Designing a minibinder for a Tritrichomonadida histone-fold protein

The target is a histone H2A/H2B/H3 domain-containing protein from Tritrichomonadida.

Target sequence: MFLSGACADNILKTVLPDVTLSSMGLMDLNNGILLLIDRITNNIAPLVEMKAEEVELALHHFLPENLIEAAKTAANAAVQKFTSSGAKIEKCEEKDFPLDDLLSRLREKYHSVRINENTVVYMASCIETAVAELLKACGEKAMTQNRKQISRMDVKWVLANNFEIAPFFT

Starting binder: MKLDFSNLEESIREVREEFDRLLAEGDLEAMADFVKEMARQAIEDYKKGGLSESELRRFLRFMRQLNQRIQALAA

Predicted complex (target, then binder):
Amino acid sequence: MFLSGACADNILKTVLPDVTLSSMGLMDLNNGILLLIDRITNNIAPLVEMKAEEVELALHHFLPENLIEAAKTAANAAVQKFTSSGAKIEKCEEKDFPLDDLLSRLREKYHSVRINENTVVYMASCIETAVAELLKACGEKAMTQNRKQISRMDVKWVLANNFEIAPFFT
Amino acid sequence: MKLDFSNLEESIREVREEFDRLLAEGDLEAMADFVKEMARQAIEDYKKGGLSESELRRFLRFMRQLNQRIQALAA
Repeated sequence: MFLSGACADNILKTVLPDVTLSSMGLMDLNNGILLLIDRITNNIAPLVEMKAEEVELALHHFLPENLIEAAKTAANAAVQKFTSSGAKIEKCEEKDFPLDDLLSRLREKYHSVRINENTVVYMASCIETAVAELLKACGEKAMTQNRKQISRMDVKWVLANNFEIAPFFT
Repeated sequence: MKLDFSNLEESIREVREEFDRLLAEGDLEAMADFVKEMARQAIEDYKKGGLSESELRRFLRFMRQLNQRIQALAA
């Protein structure tokens, strides 16, 4: 499982603080995140170095433009913060976005390619932005039915019916 | 290469021909750079009001297929 329940709950809190995510909903979210990672990497062909600009270009395979621009804005800010702090990607706590796992997965896929840590931060922020929008839509669906917990069926419904979000996760 | 997207089928044919030429030369980096530049031109054309959304989706799907071929060759 890529994203922990604690991390997913932190993201969900930023958009819908009174809503929770079920364990089966978390599993479906994680399946979608792994597909999103694959979709991004399948739209680039890194040979020597994987750069954030390649991830940015790959986002244009996902329509509509509004979520793409939100993801770009968040990701550029995250990279700027990361570079200005002089930080390195280290072992992450359970509640934090797993930058170390993402870096490891990219290194495993691209053995001979240098993975710029800024690229990992950029991609992570794009994923977080997309996840926040998915969780918001799922939670709003649950609340229309007087529920405060996102179920697996809410996730499946959003991915079948929300054409602004589904392209990122399916 | 500079594409004129006024005829999408012709643009796709031109990209395929140039991609195949680069493939015959075996220069994977040139192929990757070429595909990135073609994708950039299509996105720019769409933003200027040329390509429709459906035409852009079709062209970018073609770019994805070419990138997948490059990744397979690099593996």

Nothing here is measured in a lab: every structure and outcome is a computed prediction.

Step 1. The starting binder, our first working design, has no reliable pose, so its residues have no assignable contacts. Does it gain or lose predicted affinity with E29M, Y46L and L60H? Prediction: it loses affinity. The variant also lacks a pose, leaving no contacts to explain why.

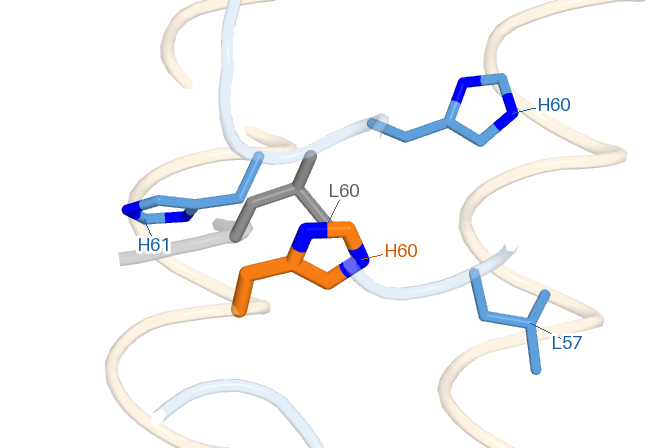
Binder mutation L60H with target Leu57, His60 and His61; close-ups show old side chains in gray, new ones in orange and target residues in blue. The close-ups each come from a single predicted structure, whose polar contacts are dashed; the text follows the consensus of the predictions, so the two can differ.

Step 2. I43Y in binder helix 2 joins L60S and N67S in helix 3, all at positions without established contacts. Is this bad news for modelled binding? Prediction: yes, binding weakens. The placement remains too uncertain to suggest a cause.

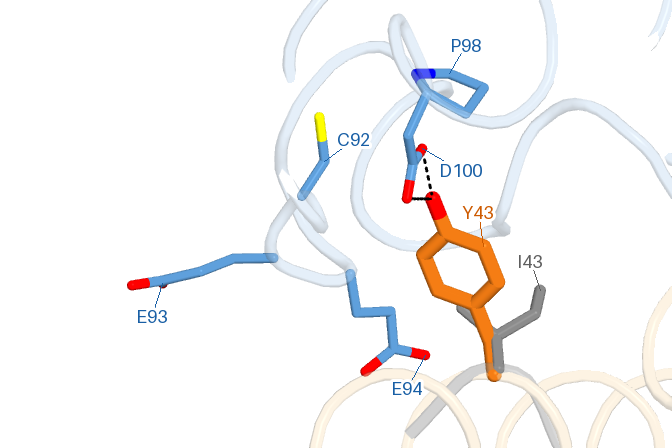
I43Y with target Cys92, Glu93, Glu94, Pro98 and Asp100, the old binder laid onto the new pose.

Step 3. A32N, R57Q and R64Q put neutral amides at three binder positions with no known partners. Is the variant expected to bind worse than the working design? Prediction: yes, it is worse. Again no dependable interface emerges, and the starting binder stays.

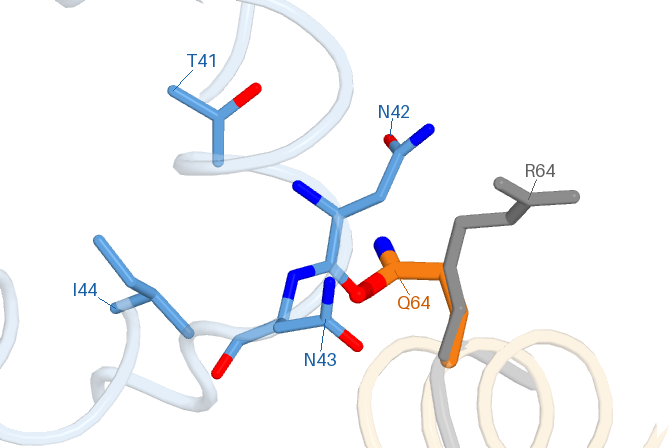
R64Q with target Thr41, Asn42, Asn43 and Ile44, the old binder laid onto the new pose.

Step 4. A39Q in binder helix 2 accompanies L60M and N67I in helix 3, where the old residues have no settled contacts. Does predicted binding improve? Prediction: yes, greatly. A confident pose appears. Binder Gln39 hydrogen-bonds to target His61. Binder Met60 rests against target His60 and His61, and its backbone hydrogen-bonds to the latter. Binder Ile67 lies against target Asn43 and Ile44. Polar anchoring plus nonpolar packing probably settles the helices, though no mutation can be credited alone. This becomes the working design.

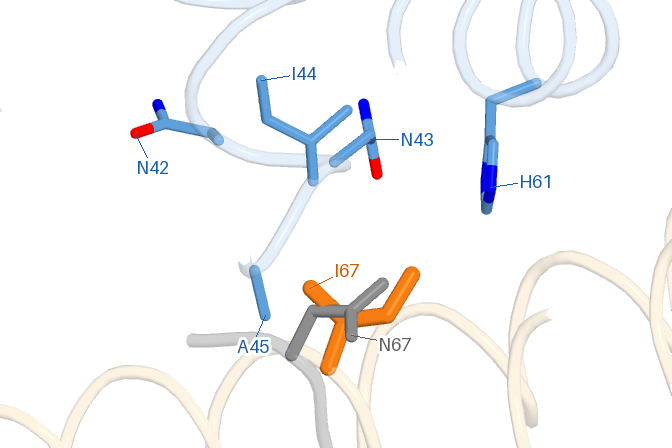
N67I with target Asn42, Asn43, Ile44, Ala45 and His61.

Step 5. The mutations are K36R, K47H and R64L. Binder Lys36 forms a salt bridge with target Glu54 and packs against Leu57. Binder Lys47 pairs with target Glu69, near the like-charged Lys72, while binder Arg64 grazes target Asn42, Asn43 and His61. Does predicted affinity rise or fall? Prediction: it falls sharply. Binder Arg36 keeps both partners and Leu64 packs against target Asn43, but binder His47 only brushes the surface. Losing the Glu69 salt bridge is a plausible cause.

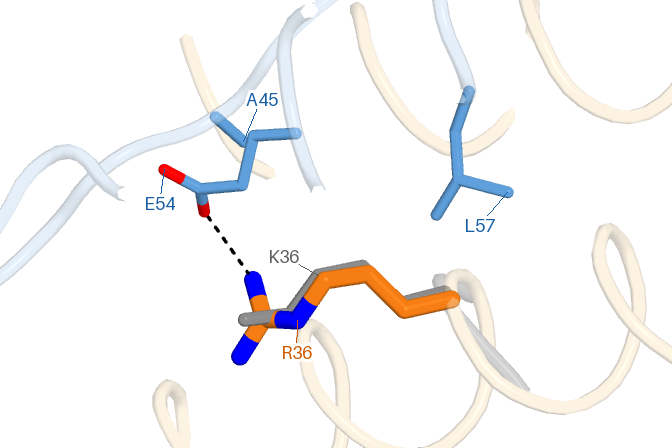
K36R with target Ala45, Glu54 and Leu57.

Step 6. K36F and K47E replace the binder lysines paired with target Glu54 and Glu69, and I67R replaces the isoleucine against target Asn43 and Ile44. Is that bad news for computed binding? Prediction: yes, very bad. The pose becomes unreliable. Removing two salt bridges while putting charge at a packing site may be responsible.

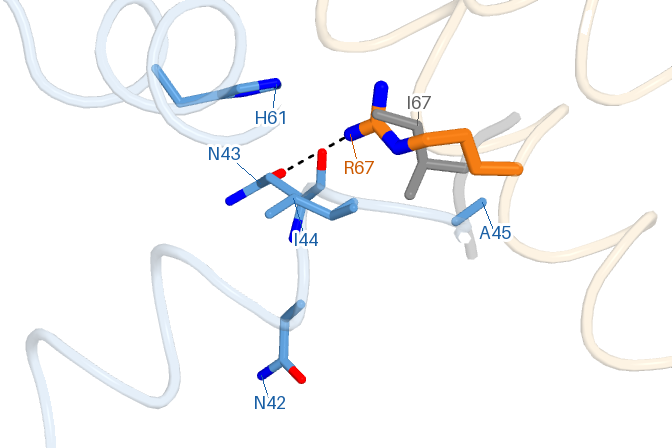
I67R with target Asn42, Asn43, Ile44, Ala45 and His61.

Step 7. R64K, I67V and A74Q all lie in binder helix 3. Beforehand, Arg64 skims target Asn42, Asn43 and His61, Ile67 contacts target Asn43 and Ile44, and Ala74 grazes target Leu47. Is modelled binding worse? Prediction: yes, much worse. Yet binder Lys64 packs against target Asn43, Val67 keeps both partners, and Gln74 meets target Leu47 and hydrogen-bonds to the Pro46 backbone. These contacts do not explain the drop.

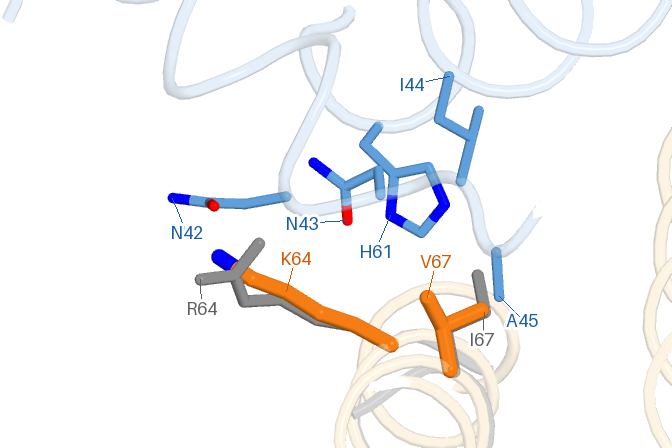
I67V and R64K with target Asn42, Asn43, Ile44, Ala45 and His61.

Step 8. E29L and D33E sit in binder helix 2, and E53N in helix 3. Glu29 lightly touches target Leu47 and Val48; the other two have no lasting contact. Is the binder expected to bind better? Prediction: yes, binding goes up. Binder Leu29 only grazes target Leu47, and the others still lack steady partners, so contacts say little. Shedding negative charge may suit this glutamate-rich target surface. All three mutations enter the working design.

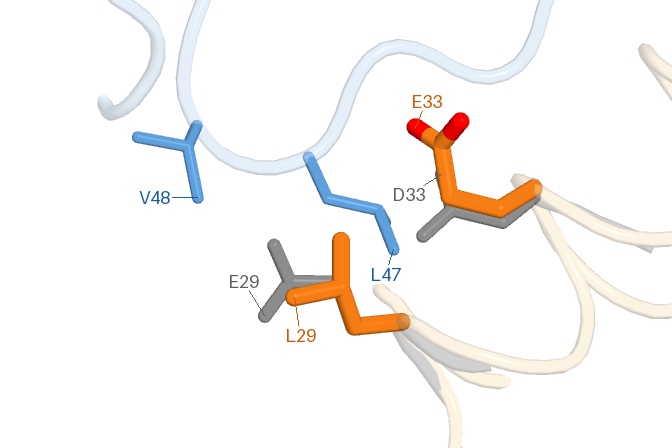
E29L and D33E with target Leu47 and Val48.

Step 9. A32R, K47L and I70E alter binder Ala32, which rests on target Leu47; binder Lys47, paired with target Glu69; and binder Ile70, against target Ala45. Is predicted affinity gained or lost? Prediction: much is lost. No trustworthy pose remains. Charges probably fit the two nonpolar sites poorly, and leucine cannot form a salt bridge.

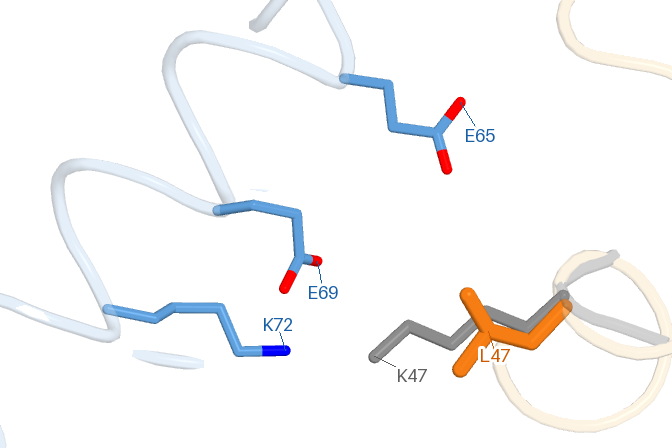
K47L with target Glu65, Glu69 and Lys72, the variant laid onto the earlier design's pose.

Step 10. Consider L28Y, Y46I and R64N. Binder Leu28 packs against target Leu47, binder Tyr46 lies against target Glu65, and binder Arg64 now packs against and hydrogen-bonds to target Asn43. Do the mutations harm modelled binding? Prediction: yes, severely. Binder Tyr28 hardly reaches its partner and Ile46 has none, although Asn64 hydrogen-bonds to target Asn43 and the Asn42 backbone. Binder Ile67, Gln68 and Ile70 gain contacts, but Lys47 loses its salt bridge, Met60 leaves target His60, and binder Gln71 loses its bond to the target Asn42 backbone. The binder seems to shift at the expense of its anchors.

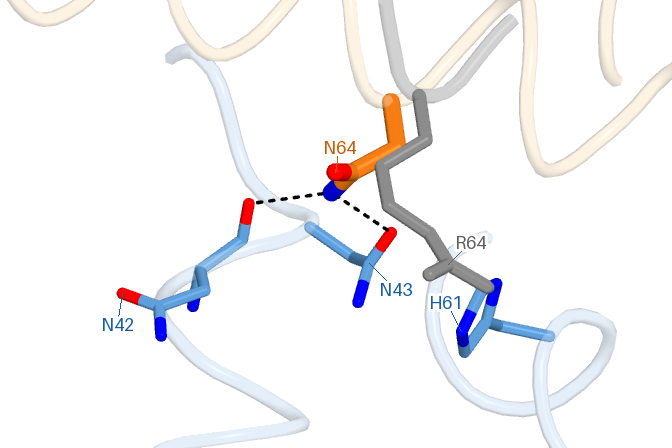
R64N with target Asn42, Asn43 and His61.

Step 11. L28W, Q39V and I43N change binder helix 2, where Leu28 meets target Leu47, Gln39 hydrogen-bonds to target His61, and Ile43 leans on target His60. Is the variant a weaker predicted binder? Prediction: yes, far weaker. Its placement is uncertain. Valine's side chain cannot hydrogen-bond, asparagine offers less nonpolar surface, and tryptophan may be too bulky.

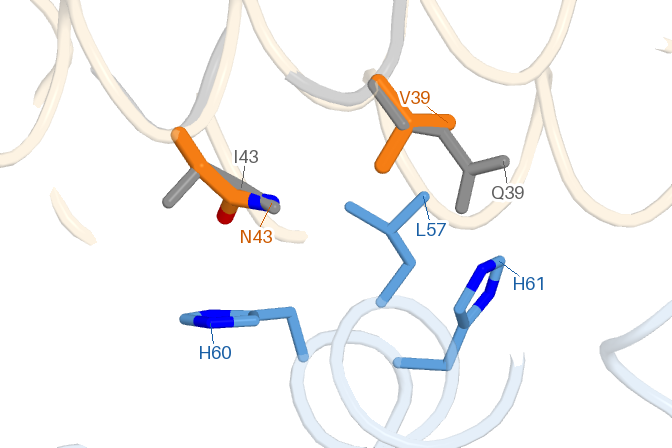
I43N and Q39V with target Leu57, His60 and His61, the variant laid onto the earlier design's pose.

Step 12. Next come I43Q, M60Y and Q71D. Binder Ile43 touches target His60, and binder Met60 spans target His60 and His61. Binder Gln71 packs against target Ala45 and hydrogen-bonds to the backbone of Thr41, Asn42 and Ile44. Does computed binding improve? Prediction: no, it is far worse. The model finds no firm pose. Aspartate is shorter than glutamine and cannot donate side-chain hydrogen bonds, while the other mutations may disturb packing at the histidines.

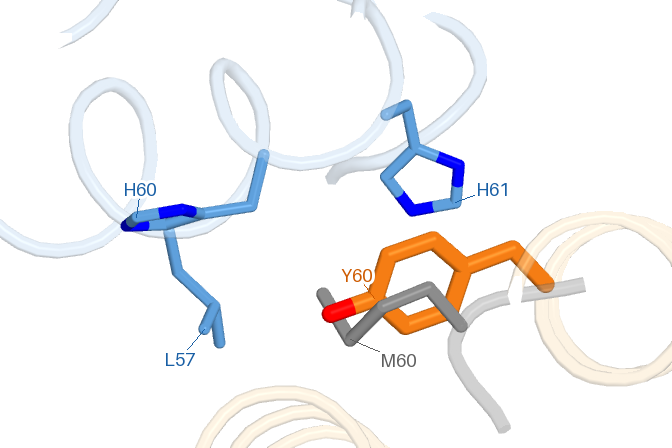
M60Y with target Leu57, His60 and His61.

Step 13. Q39R, R40A and K47E replace the binder residues that engage target His61, Glu53 and Glu69, respectively. Does expected affinity grow or shrink? Prediction: it shrinks greatly. Binder Arg39 keeps the His61 bond and adds contacts with target Leu57 and the Asn43 backbone. Binder Ala40 only grazes target Leu57, while binder Lys36 takes over target Glu53. Binder Glu47 pairs with target Lys72 but sits near Glu69, and binder Ile67 and Gln71 lose some packing. Repulsion and looser packing may outweigh the new bonds.

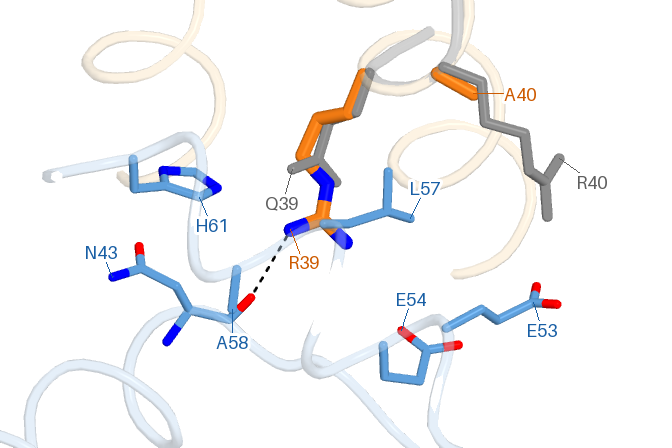
Q39R and R40A with target Asn43, Glu53, Glu54, Leu57, Ala58 and His61.

Step 14. A32V, Y46D and R57M affect binder Ala32, against target Leu47; binder Tyr46, against target Glu65; and binder Arg57, grazing target Leu63. Is this bad news for predicted binding? Prediction: yes, it drops steeply. Binder Val32 keeps its contact and Met57 packs against target Leu63, but binder Asp46 has no steady partner. Binder Lys47 and Arg64 lose their salt bridge and hydrogen bond, respectively. An aspartate near target glutamates may unsettle this end of helix 2.

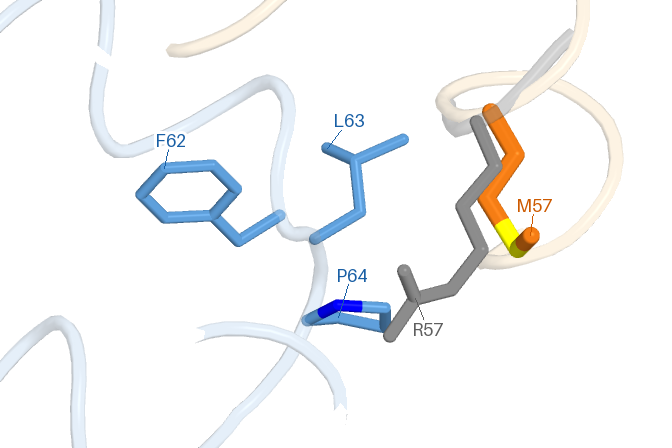
R57M with target Phe62, Leu63 and Pro64.

Step 15. Q39T, Y46K and I67L replace binder Gln39, bonded to target His61; binder Tyr46, against target Glu65; and binder Ile67, against target Asn43 and Ile44. Is modelled binding worse? Prediction: yes, it is worse. Binder Lys46 forms a salt bridge with target Glu65, but binder Thr39 trades its hydrogen bond for packing against target Leu57, and binder Leu67 retains only target Asn43. The new charge pair apparently cannot cover those losses.

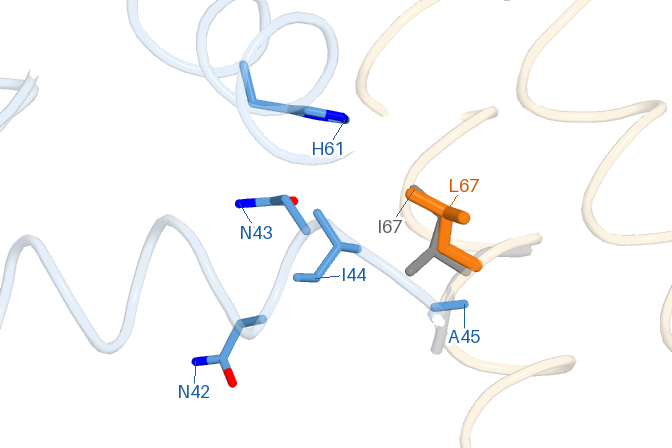
I67L with target Asn42, Asn43, Ile44, Ala45 and His61.

The best design comes from step 8. It carries E29L, D33E, A39Q, E53N, L60M and N67I, and is predicted to bind far better than the start.

Final binder: MKLDFSNLEESIREVREEFDRLLAEGDLLAMAEFVKEMQRQAIEDYKKGGLSNSELRRFMRFMRQLIQRIQALAA

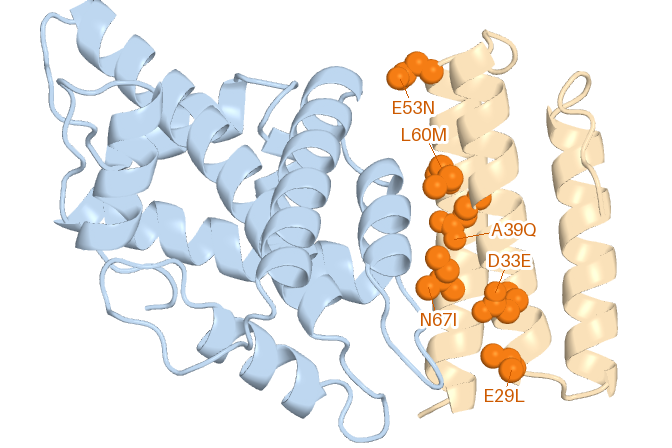
The final complex, with the target pale blue, the binder pale orange and side chains that differ from the start as orange spheres.

What does this target want? Mutations always come in groups, so each preference is an inference. The predictions favor positive side chains on binder helix 2: Lys36, Arg40 and Lys47, facing target Glu54, Glu53 and Glu69. At target His60 and His61, they favor a hydrogen-bonding glutamine at binder position 39, flanked by nonpolar Ile43 and flexible Met60. Binder Tyr46 supplies a broad ring against target Glu65.

Along target residues 41 to 47, the predictions favor long hydrogen-bonding side chains at binder Arg64 and Gln71, with aliphatic packing from binder Leu28, Ala32, Ile67 and Ile70. They disfavor acids facing the target's glutamates, charges at the aliphatic sites, and large rings at binder positions 28 and 60. Even conservative swaps at binder positions 64 and 67 appear only in variants predicted to bind worse, so similar chemistry is no guarantee of a similar fit.